The target was a TIGR02391 family protein from Streptomyces. Its binding site lay across several helices and their adjoining loops, where a patch of leucines, alanines and a phenylalanine was bordered by polar and charged side chains.

Target sequence: MAAARTVNRRLQQKLGRHDIGETDLCMQAFDMKDPAAGKPRLRFDGDRNTPTWRARQEGAKYLAAGAFLALRNVAAHEDEVTWTEQEALEHLATLSVLARRIEQCAVERAT

The first template, the design on which changes were made, was a 93-residue minibinder: SEERARFLARFIRRFFELFDRAAAEAGDEGISRERLREIFSALRELVERRAPPDLVPFLRDKILELVPVFARRYGFSGDEGAGELSAFLRASQ

Predicted structure:
Amino acid sequence: MAAARTVNRRLQQKLGRHDIGETDLCMQAFDMKDPAAGKPRLRFDGDRNTPTWRARQEGAKYLAAGAFLALRNVAAHEDEVTWTEQEALEHLATLSVLARRIEQCAVERAT
Amino acid sequence: SEERARFLARFIRRFFELFDRAAAEAGDEGISRERLREIFSALRELVERRAPPDLVPFLRDKILELVPVFARRYGFSGDEGAGELSAFLRASQ
Repeated sequence: MAAARTVNRRLQQKLGRHDIGETDLCMQAFDMKDPAAGKPRLRFDGDRNTPTWRARQEGAKYLAAGAFLALRNVAAHEDEVTWTEQEALEHLATLSVLARRIEQCAVERAT
Repeated sequence: SEERARFLARFIRRFFELFDRAAAEAGDEGISRERLREIFSALRELVERRAPPDLVPFLRDKILELVPVFARRYGFSGDEGAGELSAFLRASQ
């Protein structure tokens, strides 16, 4: 019966165990599509009709998506970490780099 | 050094766990100011109780750097910038 599957899904939502959704939200934040209800965008300043702006915008999207995937994988396996201390600090610095790009953006929302 | 690396990984894990949970609960309104304070306090408590002592000042600063900025990623109040959120969190210490 499908009832057990529905309960299992609700338990996953209750526990806050989302598998890929957070990566999709990160990619949606920097996506070049116009914002929609519940889908605000992060936008760098500058002329959006230039290749330079497009490269900056798309570069941030892929960097953010890749960083979240890699860093979540670490979070899932913390007790198996084989990093040196310097490598661990480099992973934390990656969060700081992403934070700087987010901070450089304005939030654009649907009207 | 291995202990320190493991703690840093635990910190990263906790950071994502707290934001993922808050985002799942927030819906279209984004993460509330009260929920953001709870995330901040949980990360501070982890660092104060469990971090190797020489990492404490560094991670304290990291929490203030990262939490307000990542709140904006999840649509936290459109009127507040990261600086205003950081000031609010400092006042809550």

Each variant was compared with the template, the best design up to that point. All structures, and all gains, losses and ties in binding, were computed rather than measured.

With binder Phe11 to Leu, Phe70 to Tyr and Gly78 to Ser, predicted binding went down sharply. Phe11 had rested on target Leu92, and Phe70 among Phe68, Leu95, Leu98 and Ala99, while Gly78 only grazed Arg109. The variant had no reliable placement on the target. A hydroxyl may have been costly in the oily surroundings of position 70, but the three changes could not be separated.

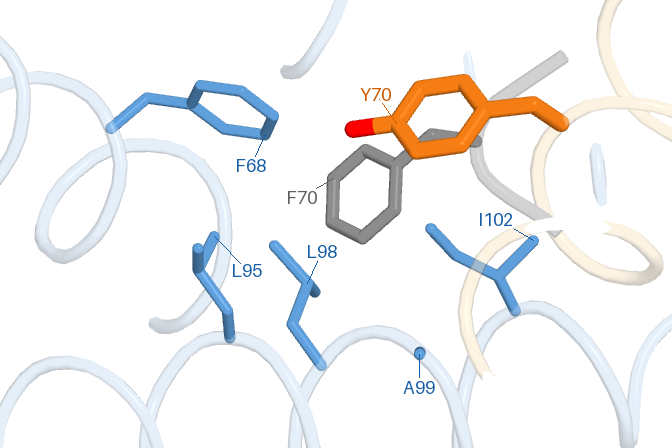
Binder Phe70 to Tyr, overlaid on the template pose near target Phe68, Leu95 and Leu98, with the old side chain gray, the new one orange and target residues blue. Here and below, any dashes link polar atoms that lie close in one sampled model; the description keeps to bonds found in a majority of the models.

Next came binder Phe11 to Ile, Leu66 to Phe and Phe70 to Tyr. Together they badly hurt predicted binding, leaving the pose uncertain. Leu66 had lain against target Leu95, which Phe70 also touched, so enlarging both may have crowded that spot. As before, the ring covering target Leu92 was removed too.

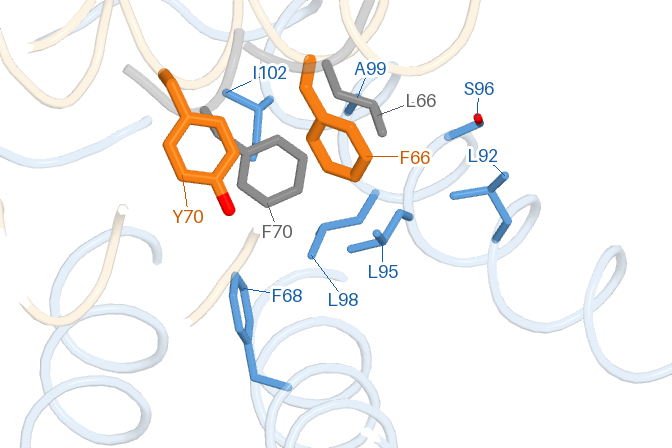
Binder Phe70 to Tyr and Leu66 to Phe, overlaid on the template pose near target Phe68, Leu92 and Leu95.

When the binder took on Ala82 to Ser, its predicted engagement was roughly preserved. Alanine had just brushed target Glu103, and serine formed a hydrogen bond to it. Such a bond may do little more than replace one to water. The change was not kept.

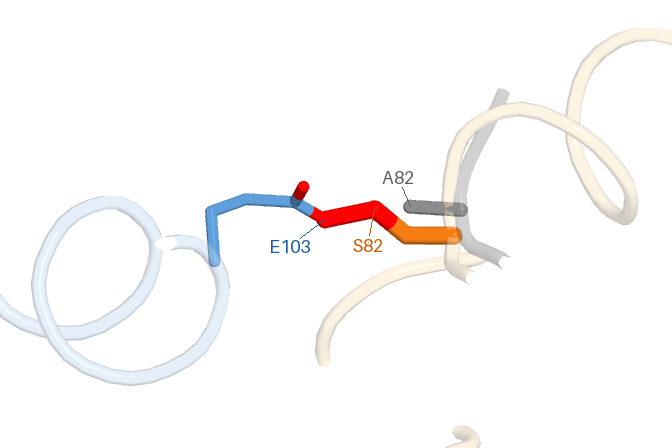
Binder Ala82 to Ser beside target Glu103.

The variant with binder Arg13 to Tyr, Asp20 to Tyr and Arg72 to Glu was classed as strongly affinity-reducing in the prediction. Arg13 had formed a salt bridge with target Glu78, Asp20 another with the target's Arg72, and the binder's own Arg72 a hydrogen bond to the backbone of target Cys105. The new side chains could not reproduce those links, which may explain why no dependable pose emerged.

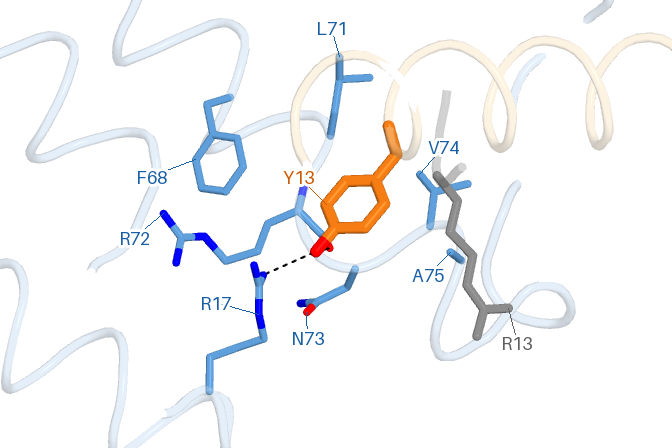
Binder Arg13 to Tyr near target Leu71, Arg72, Val74 and Ala75.

With binder Lys62 to Asn alone, computed binding fell steeply and the pose became uncertain. Lysine had done two jobs, lying against target Leu92 and hydrogen bonding to Ser96. Asparagine can form hydrogen bonds too, but probably lacked the reach and the hydrocarbon stem to do both.

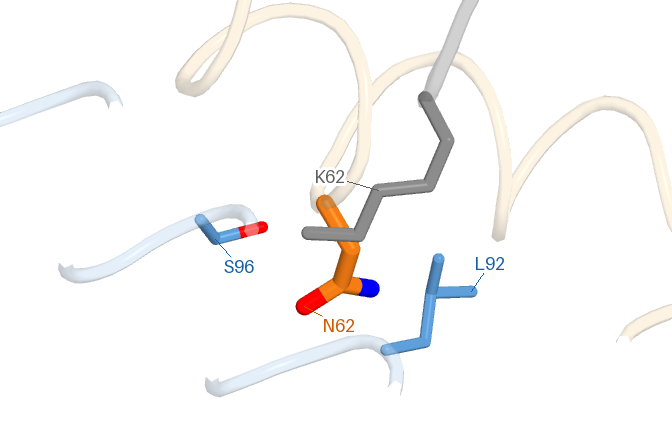
Binder Lys62 to Asn, overlaid on the template pose beside target Leu92 and Ser96.

Another variant combined binder Phe11 to Trp, Glu17 to Asp and Tyr74 to His. It greatly harmed predicted binding and gave no trustworthy pose. Only Phe11 had held a steady contact, with target Leu92. Tryptophan might have fitted poorly there, although the other changes could have disturbed the binder's own helices.

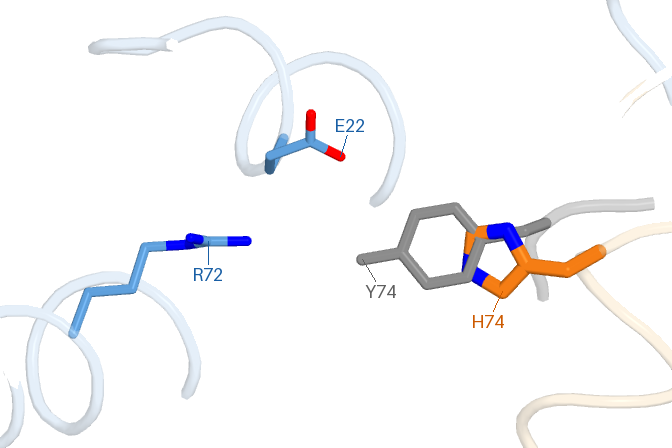
Binder Tyr74 to His, overlaid on the template pose near target Glu22 and Arg72.

Once the binder carried Asp28 to Tyr, its predicted engagement was impaired, though less severely than in the earlier losses. This loop aspartate had only skimmed target Gly38. So faint a contact did not explain the decline or the uncertain pose.

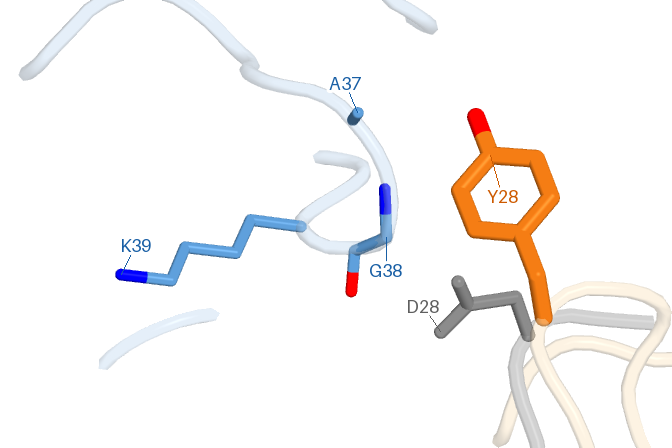
Binder Asp28 to Tyr, overlaid on the template pose near target Ala37, Gly38 and Lys39.

Binder Ile12 to Thr came out as strongly affinity-reducing in the model, with no convincing pose. Isoleucine had nestled against target His91 and Leu92. Threonine kept the branched shape but was smaller and polar, suggesting that this position depended on a well-fitted nonpolar side chain.

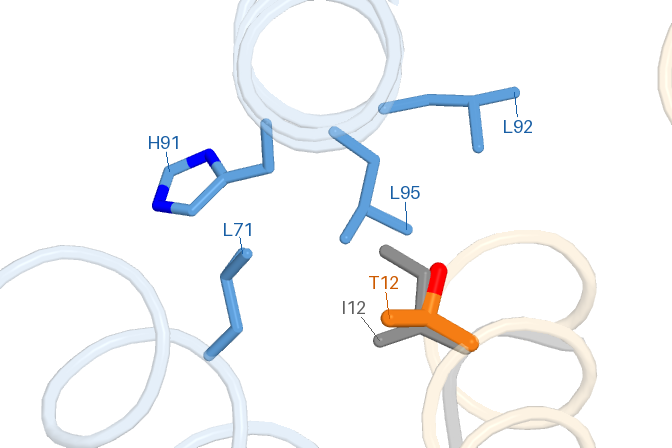
Binder Ile12 to Thr, overlaid on the template pose near target Leu71, His91, Leu92 and Leu95.

With binder Arg10 to Ala, Lys62 to Phe and Tyr74 to Phe, expected binding dropped a long way, and the binder could not be placed reliably. Arg10 had leaned on target Glu78, while Tyr74 had no lasting contact. Phenylalanine at 62 could not hydrogen bond to target Ser96. That fitted the earlier hint that a long side chain with a polar tip suited this position, though it was not tested alone.

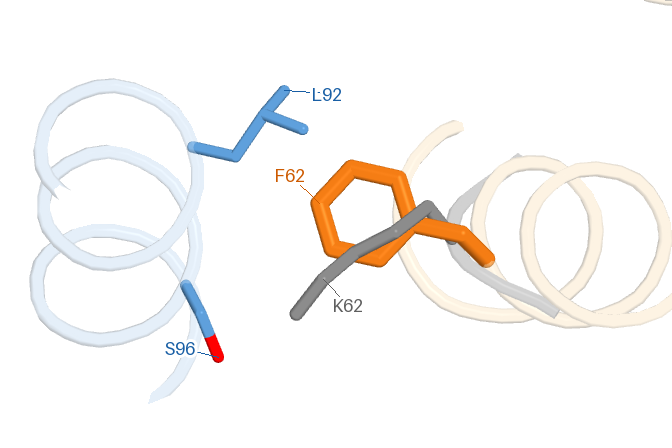
Binder Lys62 to Phe beside target Leu92 and Ser96.

Binder Gly78 to Arg was next. It made little difference to predicted binding. Both residues merely grazed target Arg109, suggesting that this loop position had room to spare. Elsewhere, binder Phe70 lost its contact with target Ala99. The template stayed as it was.

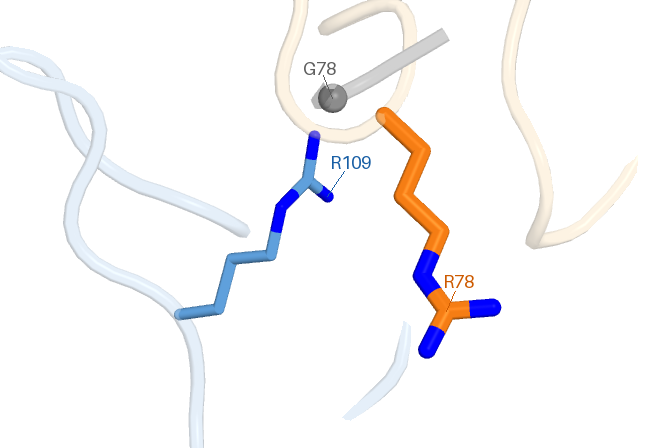
Binder Gly78 to Arg beside target Arg109.

When the binder took on Ala5 to Phe, its modelled engagement was severely impaired, and no firm pose remained. Alanine had lightly touched target Trp83, Thr84, Glu85 and Ala88. Faint contacts with so many neighbours can signal a tight space, and the ring was probably too large for it.

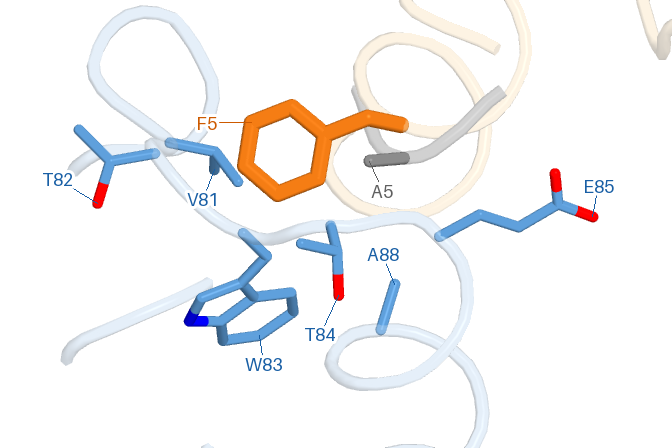
Binder Ala5 to Phe, overlaid on the template pose near target Trp83, Thr84, Glu85 and Ala88.

The combination of binder Ala9 to Phe, Asp20 to Glu and Leu59 to Phe was predicted to reduce affinity greatly, and its pose was unresolved. Ala9 had fitted against target Val81 and Trp83, Asp20 had paired with target Arg72, and Leu59 had brushed Leu92. Crowding by either new ring was plausible, but no single change could be blamed.

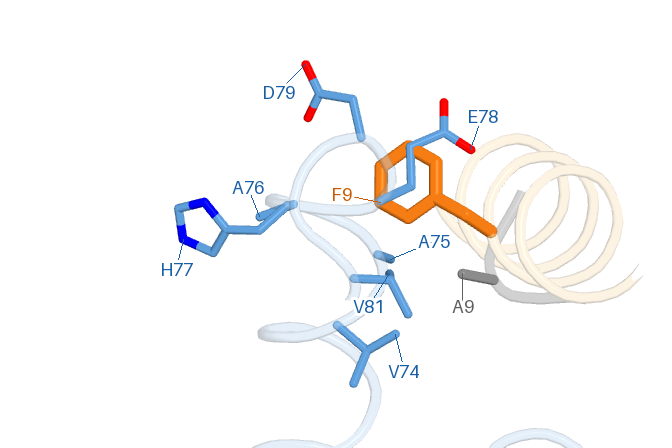
Binder Ala9 to Phe, overlaid on the template pose near target Val74, Glu78 and Val81.

With binder Ile12 to Tyr, Phe58 to Ser and Leu66 to Gln, predicted binding plunged and no credible pose was found. The original residues had together covered target Leu89, His91, Leu92 and Leu95. Every replacement brought a polar group to this largely greasy strip, probably making it less favorable to bury.

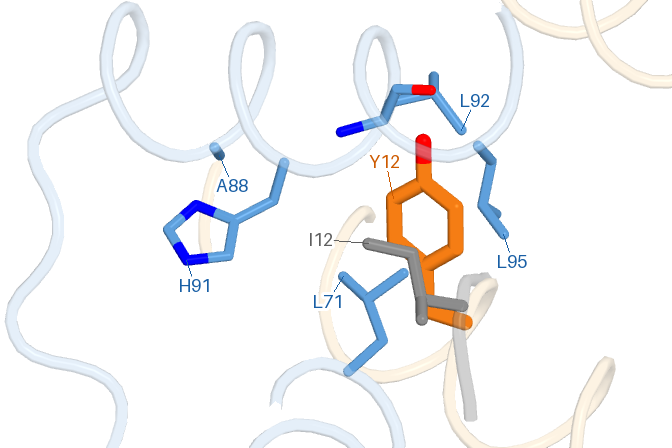
Binder Ile12 to Tyr, overlaid on the template pose near target His91, Leu92 and Leu95.

A further variant carried binder Arg6 to His, Leu8 to Arg and Arg73 to Thr. It hurt computed binding severely, leaving the pose in doubt. Arg6 had scarcely reached target Glu78, but Leu8 had sat on Ala88 and Leu89, and Arg73 on Cys26 and Phe68. A charge on the nonpolar patch at position 8, or lost reach at 73, may have contributed.

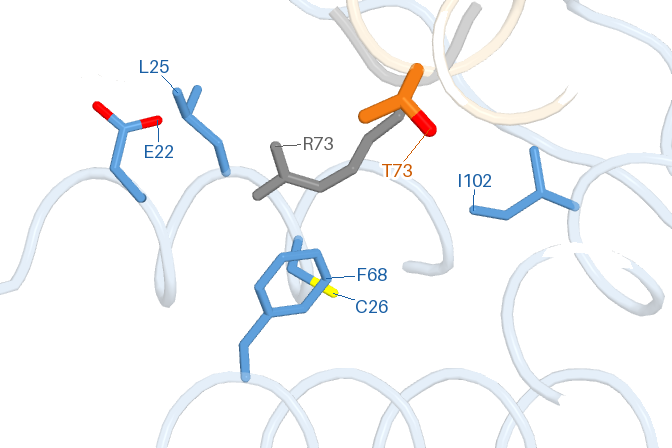
Binder Arg73 to Thr, overlaid on the template pose near target Glu22, Cys26 and Phe68.

Given Leu8 to Ala, Ala9 to Asp and Arg13 to Ala, the binder was expected to engage far more weakly, and it had no dependable pose. These changes trimmed the side chain covering target Ala88 and Leu89, put a charge where alanine had met Val81 and Trp83, and removed the salt bridge to Glu78. Any of them could have loosened the first helix's hold.

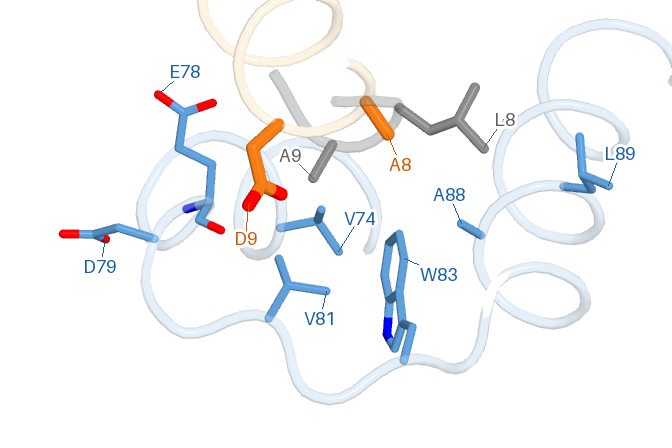
Binder Ala9 to Asp and Leu8 to Ala, overlaid on the template pose near target Val81, Trp83, Ala88 and Leu89.

The variant with binder Phe40 to His, Arg72 to Leu and Arg73 to Glu was classed as strongly affinity-enhancing in the prediction, and became the template. Position 40 had no steady target contact before or after. Leu72 gave up arginine's hydrogen bond to target Cys105 and lightly touched Gln28, Ala29, Leu42 and Ile102. Glu73 kept the contact with target Phe68, exchanged Cys26 for Ala29, and made a backbone hydrogen bond with Gln28.

Elsewhere, binder Ile12 gained target Leu71 and Glu65 settled against Ser96 and Ala99, while Phe70 lost Leu98 and Ala99. Replacing two bulky positive side chains may have let the third helix seat better, but the credit belonged to all three changes as a set.

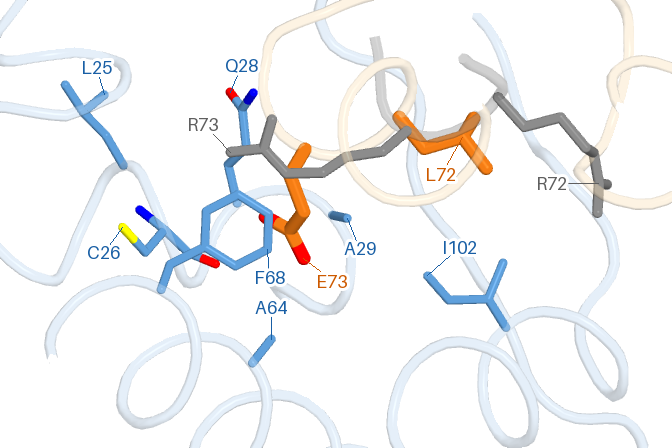
Binder Arg73 to Glu and Arg72 to Leu near target Cys26, Gln28, Ala29, Phe68 and Ile102.

With binder Asp20 to Glu on this new template, predicted binding went up, and the change was carried forward. Aspartate's salt bridge to target Arg72 gave way to glancing contacts with His18 and Arg72, and the pose shifted. Binder Ala5 gained target Glu85, and Leu72 settled onto Cys26 and Ile102. Binder Ile12, Glu73 and Tyr74 lost contacts with target Leu71, Ala29 and Phe68, respectively. The benefit seemed to come from this reseating. The same change had appeared in an unfavorable variant, but on another template and alongside two new phenylalanines.

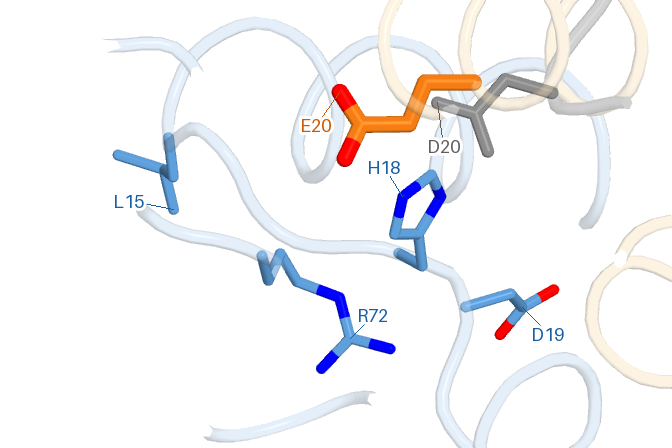
Binder Asp20 to Glu near target His18 and Arg72.

Next were binder Glu65 to Asp, Leu72 to Lys and Asp79 to Asn. They did heavy damage to predicted binding, and the pose became unreliable. Glu65 had hydrogen bonded to target Ser96 and lain against Ala99, Leu72 had covered Cys26 and Ile102, and Asp79 had paired with Arg109. Shorter reach, a charge on a nonpolar patch and a lost salt bridge were all possible causes.

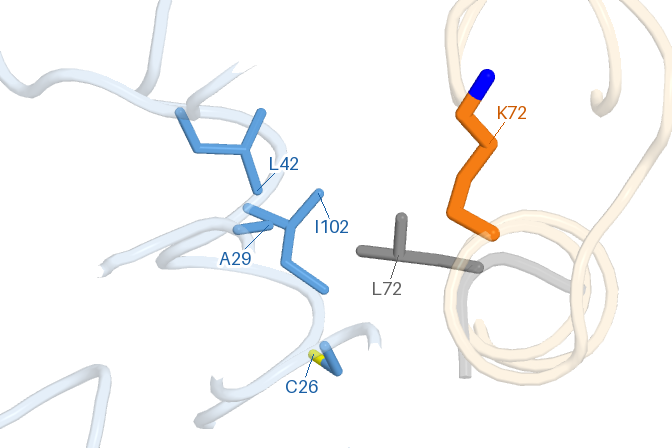
Binder Leu72 to Lys, overlaid on the template pose near target Cys26, Leu42 and Ile102.

When the binder took on Arg6 to Tyr, Ala24 to Gln and Glu65 to Tyr, its predicted engagement was greatly impaired, with no clear pose. Of the three original residues, only Glu65 had steadily touched the target, at Ser96 and Ala99. A rigid ring may have fitted poorly there, though this change was not isolated.

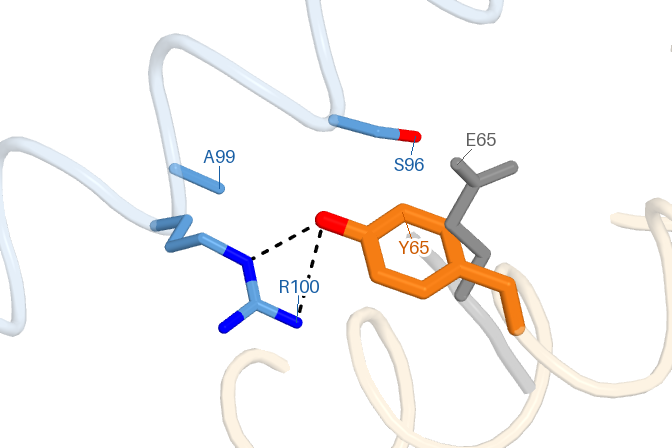
Binder Glu65 to Tyr near target Ser96, Ala99 and Arg100.

The best design overall therefore carried Asp20 to Glu, Phe40 to His, Arg72 to Leu and Arg73 to Glu. It was predicted to bind far better than the starting design, with a confidently modelled interface.

Final sequence: SEERARFLARFIRRFFELFERAAAEAGDEGISRERLREIHSALRELVERRAPPDLVPFLRDKILELVPVFALEYGFSGDEGAGELSAFLRASQ

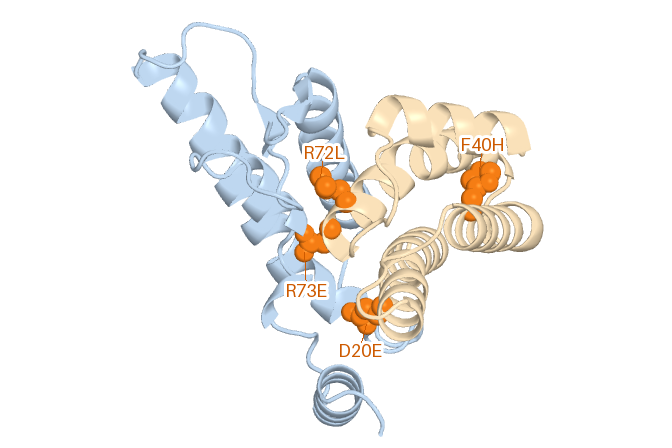
The final complex, with the target pale blue, the binder pale orange and the side chains that differ from the start shown as orange spheres.

For this target, the predictions favored a nonpolar core built from the binder's first and third helices. Binder Leu8, Phe11, Ile12 and Phe58 covered target Ala88, Leu89 and Leu92, while Phe16, Leu66, Val69 and Phe70 covered the patch around Phe68, Leu71 and Leu95. Small residues suited positions 5 and 9, against target Trp83 to Glu85, and leucine suited position 72, against Cys26 and Ile102.

Around that core, the favored design placed binder Lys62 and Glu65 within hydrogen-bonding reach of target Ser96. Binder Arg4, Arg13, Asp28 and Asp79 formed salt bridges with target Glu85, Glu78, Arg9 and Arg109, respectively. Binder Glu73 paired with target Arg72 and hydrogen bonded to the backbone of Asp24 through Cys26, despite Asp24's like charge. Glutamate was preferred at position 20, even without a firm contact of its own.

The clearest things to avoid, each predicted from a single change, were a bulky ring at binder position 5, a smaller polar residue at 12, a shortened side chain at 62 and, less severely, tyrosine at 28. Combined changes also argued, less directly, against adding polar groups to the core or removing its bordering salt bridges, while the changes tried alone at peripheral positions 78 and 82 brought no predicted gain.